# A minibinder against a MerR family regulator

An isoleucine sits amid the charged and polar side chains of this site, flanked in sequence by a serine and an arginine. It belongs to the target, a MerR family transcriptional regulator from Actinomycetes.

Target sequence: MREESARMVGEVADFTGLSIRTLRHYDDIGLVVPSGHTAGGFRLYTDADIDRLLLVRRMKPLGFSLERMKQFLEATDILTAAQRSESPGLDDWHAARMTVEEIRAEAEARYLELQTQLEYSAEFLQLFRQRFD

Starting minibinder, 75 residues: MDEEIVDDFLDRLRALGEPEVAAELRYYFDEGGSLTSFARQVRRYYADGFTPPEIAAKALALADDFEARVREVEQ

A model of the two together, with the target as the first chain:
């Protein structure tokens, strides 16, 4: 158990590079819900919560929707439970595997789209050098 | 001293029409943040995509001024 790793929103924001507003938003919409709270009601994030935040941070630039990110996080939870011999059921395990495989393919496609956008941006900036420098 | 330059910055945010943001950022600072960590959070906050670009640009300009004042204080 990593209870000693629970961290408040300020420290998590610094570690993840996410704003405190983004962290609050992810909690409000149920995407990444902190596992605990202080006696005063302040959010406490475990290492597992932070891992989920880092996954979301990686998925957002690739243009994944909220729903798709939720599906990925659910699938990873199922696969993690299976690794701990917490039998999620064969159908659930297979569905989680399929979701992860689909998201990998989607991520690869979106990454290529970003590379194309970067190439076009570079072409535009080079025009300035040729024309105005 | 530190509280004075934070209060001035937050007053400028309120003048931009961002009083709820100013309150949340004040809460973050009161949690025990340094001037440097506060400046990072302000910039992160207005770069997170939730604020309309026009307002975010004005707030980030205020953040630039704040960061310059933080550097002066911390020399």
């Amino acid at each position: 158990m990593r209870e000693e790793s629970a961290r408040m929103v300020g420290e998590v924001a610094d570690f993840t590079g996410l704003s405190i507003r983004t962290l609050r938003h992810y909690d409000d919409i149920g995407l990444v819900v902190p596992s605990g709270h202080t006696a005063g009601g302040f959010r406490l994030y475990t290492d597992a919560d932070i891992d989920r935040l880092l996954l979301v941070r990686r998925m957002k630039p690739l243009g994944f929707s909220l729903e798709r990110m939720k599906q990925f996080l659910e699938a990873t939870d199922i696969l993690t439970a299976a690794q701990r011999s917490e039998s999620p059921g064969l159908d659930d395990w297979h569905a989680a595997r399929m979701t992860v495989e689909e998201i990998r393919a989607e991520a690869e496609a979106r990454y290529l789209e970003l590379q194309t956008q970067l190439e076009y941006s570079a072409e535009f900036l080079q025009l300035f050098r040729q024309r105005f420098d | 001293m530190d509280e004075e330059i934070v209060d001035d910055f937050l007053d400028r945010l309120r003048a931009l029409g961002e009083p709820e943001v100013a309150a949340e950022l004040r809460y973050y600072f009161d949690e025990g943040g340094s001037l440097t960590s506060f400046a990072r959070q302000v910039r992160r906050y207005y770069a997170d995509g939730f604020t309309p670009p026009e307002i975010a640009a004005k707030a980030l300009a205020l953040a630039d001024d704040f960061e310059a004042r933080v550097r002066e204080v911390e020399q």

That isoleucine is target I20, and binder helices 2 and 3 both meet it. Helix 2 also reaches target M8, G10, R24 and F42, while helix 3 and the following loop cover target D14, G17 through R21, and H25.

All structures and outcomes here are computed, with nothing measured at the bench. Each trial is compared with the baseline, the best design so far, which is initially the starting sequence.

## Helix 3 and the loop beyond it

Trial 1 assesses F50N, and the binder is predicted to fall far short of the baseline. Binder F50 lies in the loop, against target R21 and H25, and the variant has no reliable bound arrangement. Asparagine probably cannot replace the broad face that an aromatic ring offers to arginine and histidine.

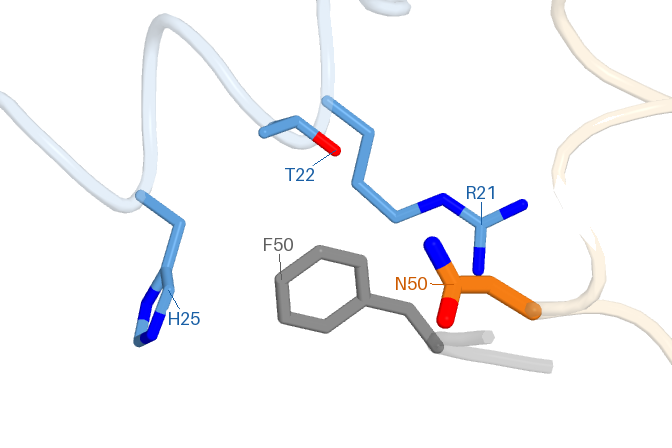
F50N beside target R21, T22 and H25, with the old side chain gray, the new one orange and target residues blue. These views use one predicted model apiece and draw its polar contacts as dashes; some don't hold up in repeat predictions, and the text doesn't count them.

Introduced together in trial 2, S37Y and R44M severely impair predicted binding. On helix 3, binder S37 only grazes target D14, whereas R44 forms a salt bridge with it and lies along target G17, L18 and S19. The variant cannot be placed with confidence. Lost charge or added bulk could be responsible, and this pair cannot separate them.

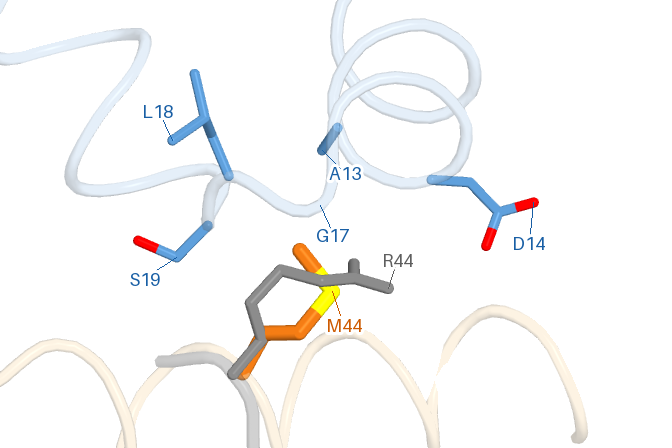
R44M with target A13, D14, G17, L18 and S19.

## The edge at target M8

Taken alone, E31H in trial 3 is expected to bind about as tightly as the baseline, and is not kept. Binder E31, on helix 2, rests against target M8, while histidine finds no lasting partner. Elsewhere, binder Y28 gains a hydrogen bond to target D14 and binder Y45 meets target S19, which may offset a small loss.

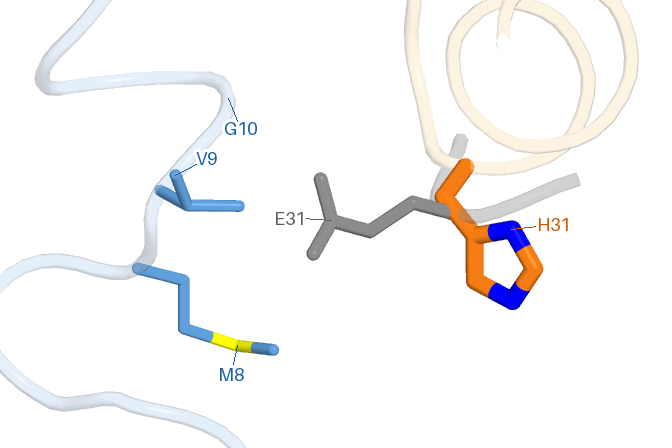
E31H near target M8, V9 and G10.

## Around target D14 and I20

With R44E applied in trial 4, predicted binding drops sharply. The mutation puts a negative charge where binder R44 pairs with target D14. No dependable complex emerges, but repulsion between two carboxylates in place of a salt bridge is a reasonable explanation.

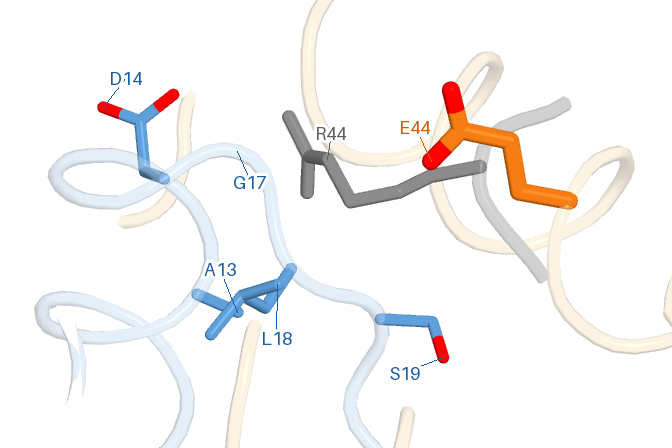
R44E with target D14 and the G17 to S19 loop.

Trial 5 brings Q41W, and modelled affinity is much worse. Binder Q41, on helix 3, fits against target S19 and I20 and hydrogen bonds to the I20 backbone. Tryptophan is probably too large for such a close approach to the main chain, although the variant's placement is too uncertain to show a clash.

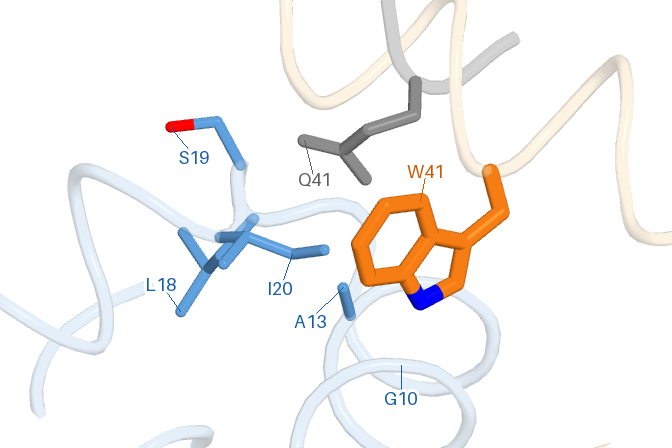
Q41W among target G10, A13, L18, S19 and I20.

Trial 6 tests Y45D, which trails the baseline badly in the prediction and yields no trustworthy complex. Binder Y45, a turn further along helix 3, covers target I20 and R21 and makes a backbone hydrogen bond with the latter. Aspartate might seem a good partner for arginine, but it is short and presumably leaves the isoleucine poorly covered.

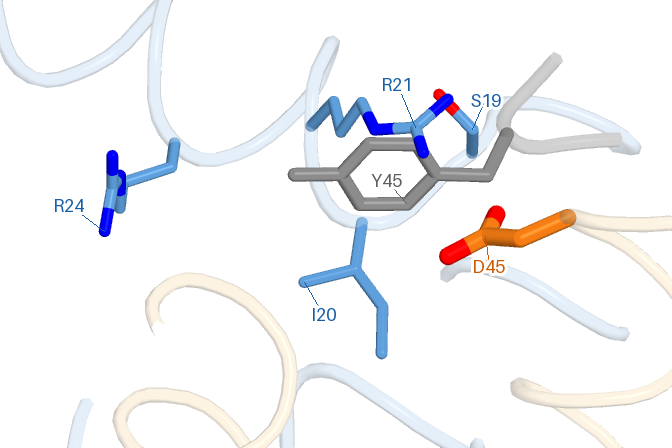
Y45D with target S19, I20, R21 and R24.

When Y28N is introduced in trial 7, computed binding suffers greatly. From helix 2, binder Y28 spans target G10 and I20. Glycine has no side chain, so a ring can lie close against its backbone. Asparagine probably cannot span the same gap, and the variant finds no convincing position on the target.

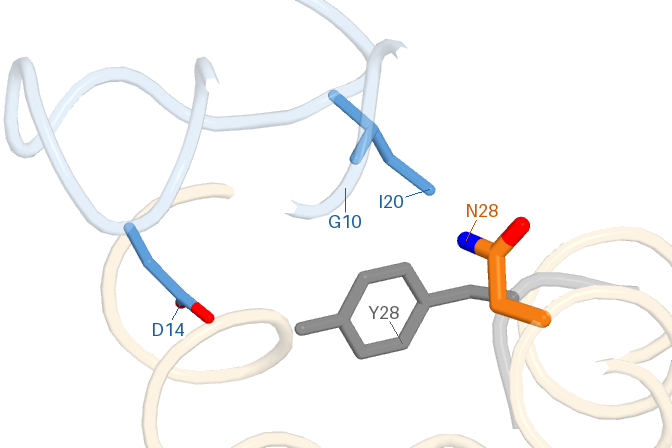
Y28N, overlaid on the earlier design's pose, with target G10, D14 and I20.

On its own, G32R in trial 8 is predicted to bind far more tightly than the baseline. Binder G32, on helix 2, makes no persistent contact, whereas arginine reaches across target G10 and E11 and forms a salt bridge with D14. Binder Y28 now touches and hydrogen bonds to target D14, and binder E31 meets target G10, although binder R44 loses target L18. A long, positive side chain seems well matched to this acidic stretch. G32R is carried forward in the new baseline.

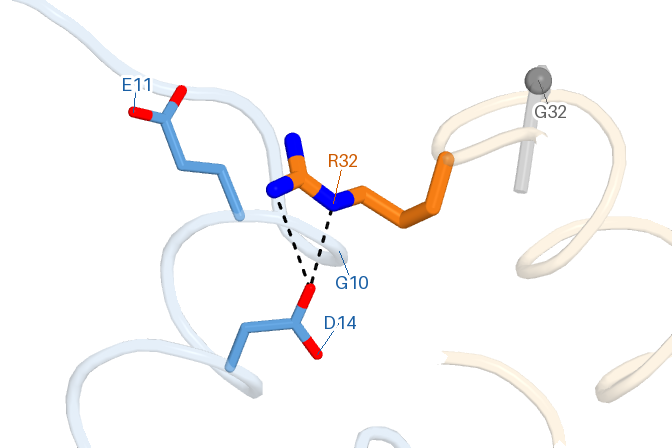
G32R with target G10, E11 and D14.

## Around target R21 and R24

If D48S is added, as in trial 9, binding is expected to fall steeply. Binder D48, on helix 3, sits against target S19, hydrogen bonds to it and forms a salt bridge with target R21. Serine is shorter and neutral, so it probably cannot serve both partners. The variant's bound position is unresolved.

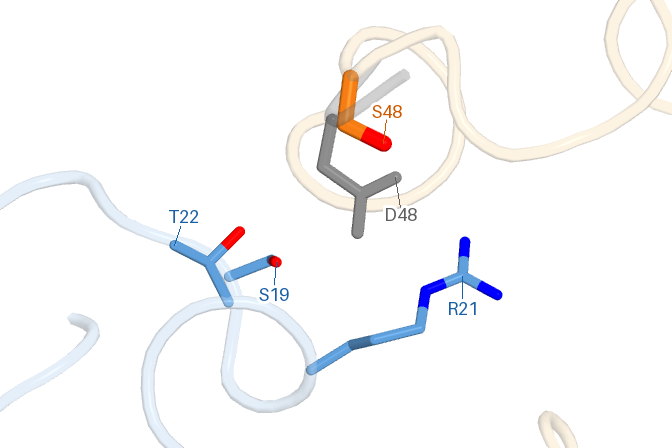
D48S, overlaid on the earlier design's pose, with target S19, R21 and T22.

Trial 10 makes Y27E, and predicted affinity holds about level. This helix 2 position trades ring contact with target F42 for a salt bridge to target R24. Binder E24 loses target I20, while binder R44 and Y45 pick up target L18 and S19, respectively. The exchanges appear to balance, and the baseline keeps Y27.

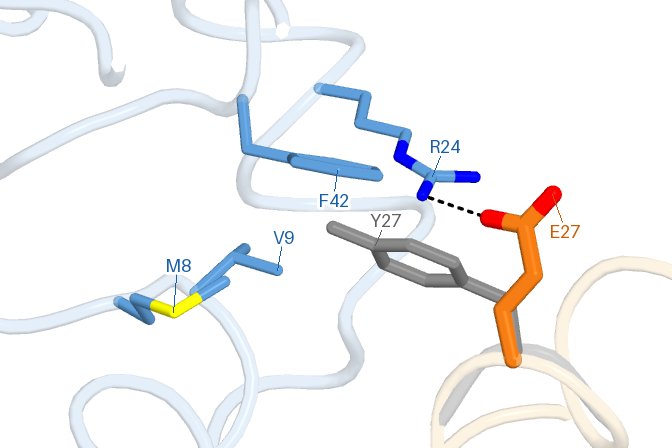
Y27E with target M8, V9, R24 and F42.

Trial 11 assesses Q41I with Y45S, and the pair is computed to perform far below the baseline, with no well-defined complex. Isoleucine lacks the amide with which glutamine can bond to the target I20 backbone, and serine lacks the ring that covers target I20 and R21. Either loss could matter, and their shares are unknown.

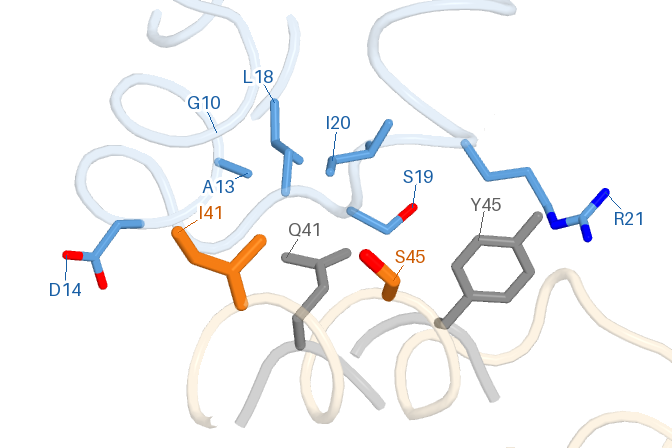
Q41I and Y45S with target residues including S19, I20 and R21.

Introduced together in trial 12, M1S and V21S improve predicted binding. Binder residue 1 has no stable target contact in either form, and binder residue 21, on helix 2, only brushes target R21 before and after. Binder E24 gains contact with that arginine, but the contacts do not clearly explain the gain or assign it to either mutation. Both join G32R in the baseline.

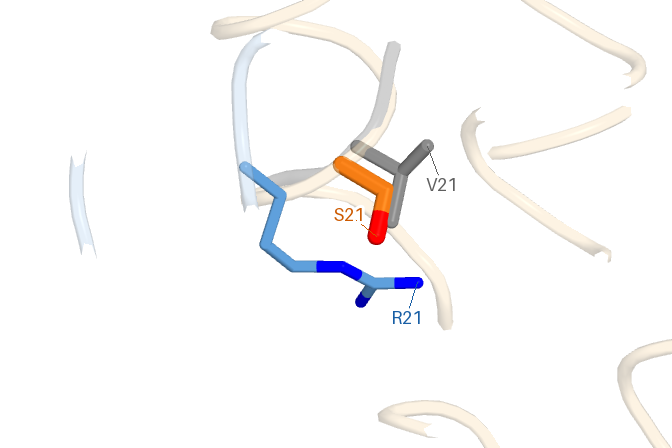
Binder mutation V21S beside target R21.

## The face of helix 2

By itself, Y28E in trial 13 is expected to bind much less tightly than the baseline. Binder Y28 here contacts target G10, D14 and I20 and hydrogen bonds to D14, while glutamate merely skims G10 and I20. Binder E31 and R32 also lose some of their hold on target G10 and E11. Binder R40 and Q41 form new polar contacts with target D14, but these apparently cannot make up for the ring.

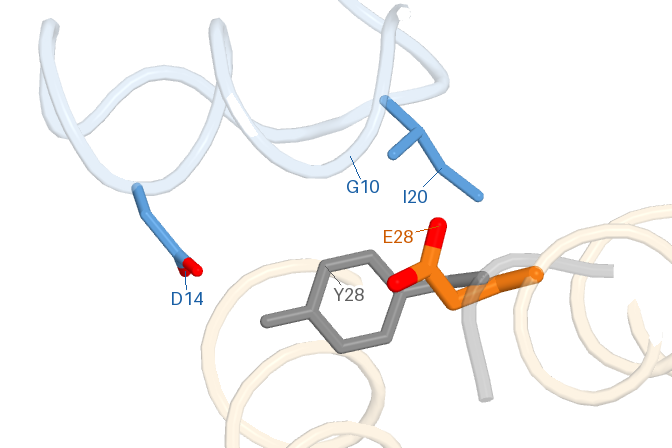
Y28E with target G10, D14 and I20.

With L25P applied in trial 14, modelled binding plunges and the complex becomes uncertain. Binder L25 hardly reaches target I20, so lost contact explains little. More likely, proline, which lacks a backbone amide hydrogen, distorts helix 2 and displaces the neighbouring interface residues.

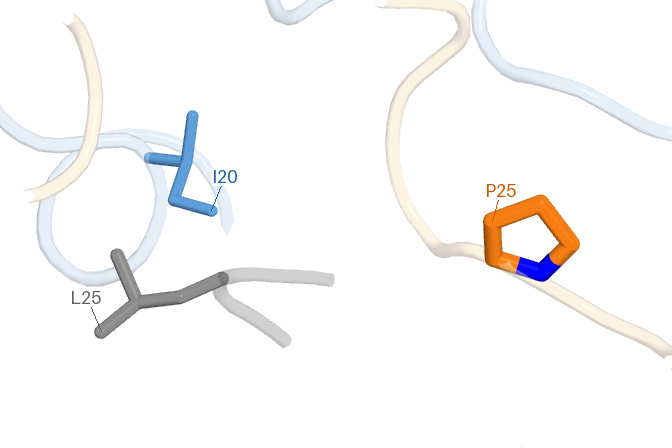
L25P, overlaid on the earlier design's pose, with target I20.

## Both helices, from target G10 to R21

Trial 15 combines R44I and D48W, and predicted affinity worsens greatly. Binder I44 touches target S19 and binder W48 leans on target L18, but the salt bridges from these positions to target D14 and R21 are gone, as is the hydrogen bond to S19. Binder S21 gains a hydrogen bond to target R21. Even so, nonpolar contact seems a poor substitute for the paired charges.

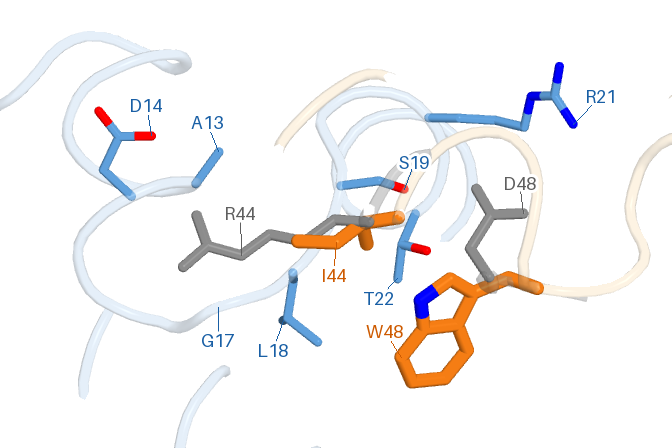
R44I and D48W with target residues including D14, L18, S19 and R21.

Trial 16 tests E31N with R44K, and the binder is predicted to lag far behind the baseline. Binder E31 by now hydrogen bonds to the backbone of target G10 and E11, whereas asparagine only grazes target M8 and G10. Binder K44 still lies along target G17 and S19 but, despite its charge, loses the salt bridge to D14. Both replacements are shorter, so reach may be the problem at either position.

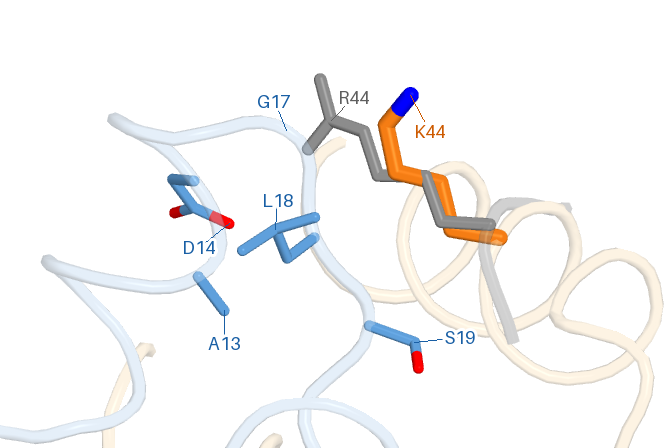
R44K with target A13, D14, G17, L18 and S19.

When introduced in trial 17, Y28L strongly impairs computed binding. Leucine retains target I20 but gives up G10 and D14. Binder S37 and Q41 now hydrogen bond to target D14, while binder E24, E31 and Q41 each lose some packing. Together with the asparagine and glutamate variants, this suggests that the position needs tyrosine's combination of a flat ring and a polar tip.

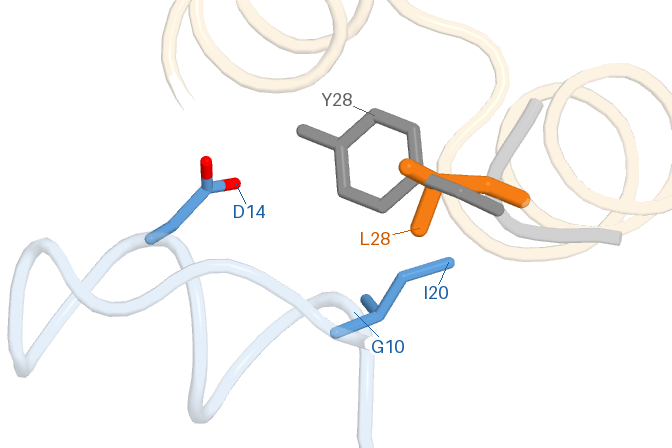
Y28L with target G10, D14 and I20.

## The whole interface

The best design carries M1S, V21S and G32R. It is predicted to bind far better than the start, and its interface is modelled with confidence.

Final sequence: SDEEIVDDFLDRLRALGEPESAAELRYYFDERGSLTSFARQVRRYYADGFTPPEIAAKALALADDFEARVREVEQ

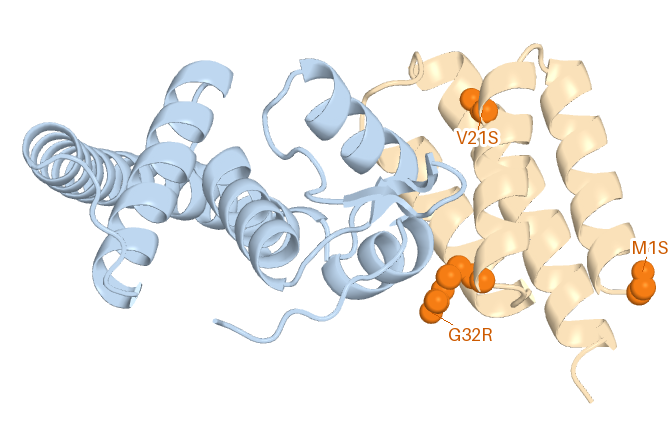
The final complex, with the target pale blue, the binder pale orange and side chains that differ from the start as orange spheres.

The predictions favor aromatic cover over target I20, surrounded by matched charges. Binder Y28 and Y45 supply the rings, slender Q41 bonds to the target backbone, and F50 extends the cover to target R21 and H25. Target D14 is best served by arginines at binder positions 32 and 44 together with the Y28 hydroxyl. Target R21 and R24 pair with acids, binder D48 and E24 respectively.

There is some latitude at the edge, where binder position 27 accepts glutamate and position 31 accepts histidine, the latter tested only before G32R. The serines at binder positions 1 and 21 are favored as a pair, for unclear reasons. The predictions argue against shrinking the central aromatics, crowding binder position 41, removing or reversing the charges on helix 3 that face the target, and putting proline into helix 2.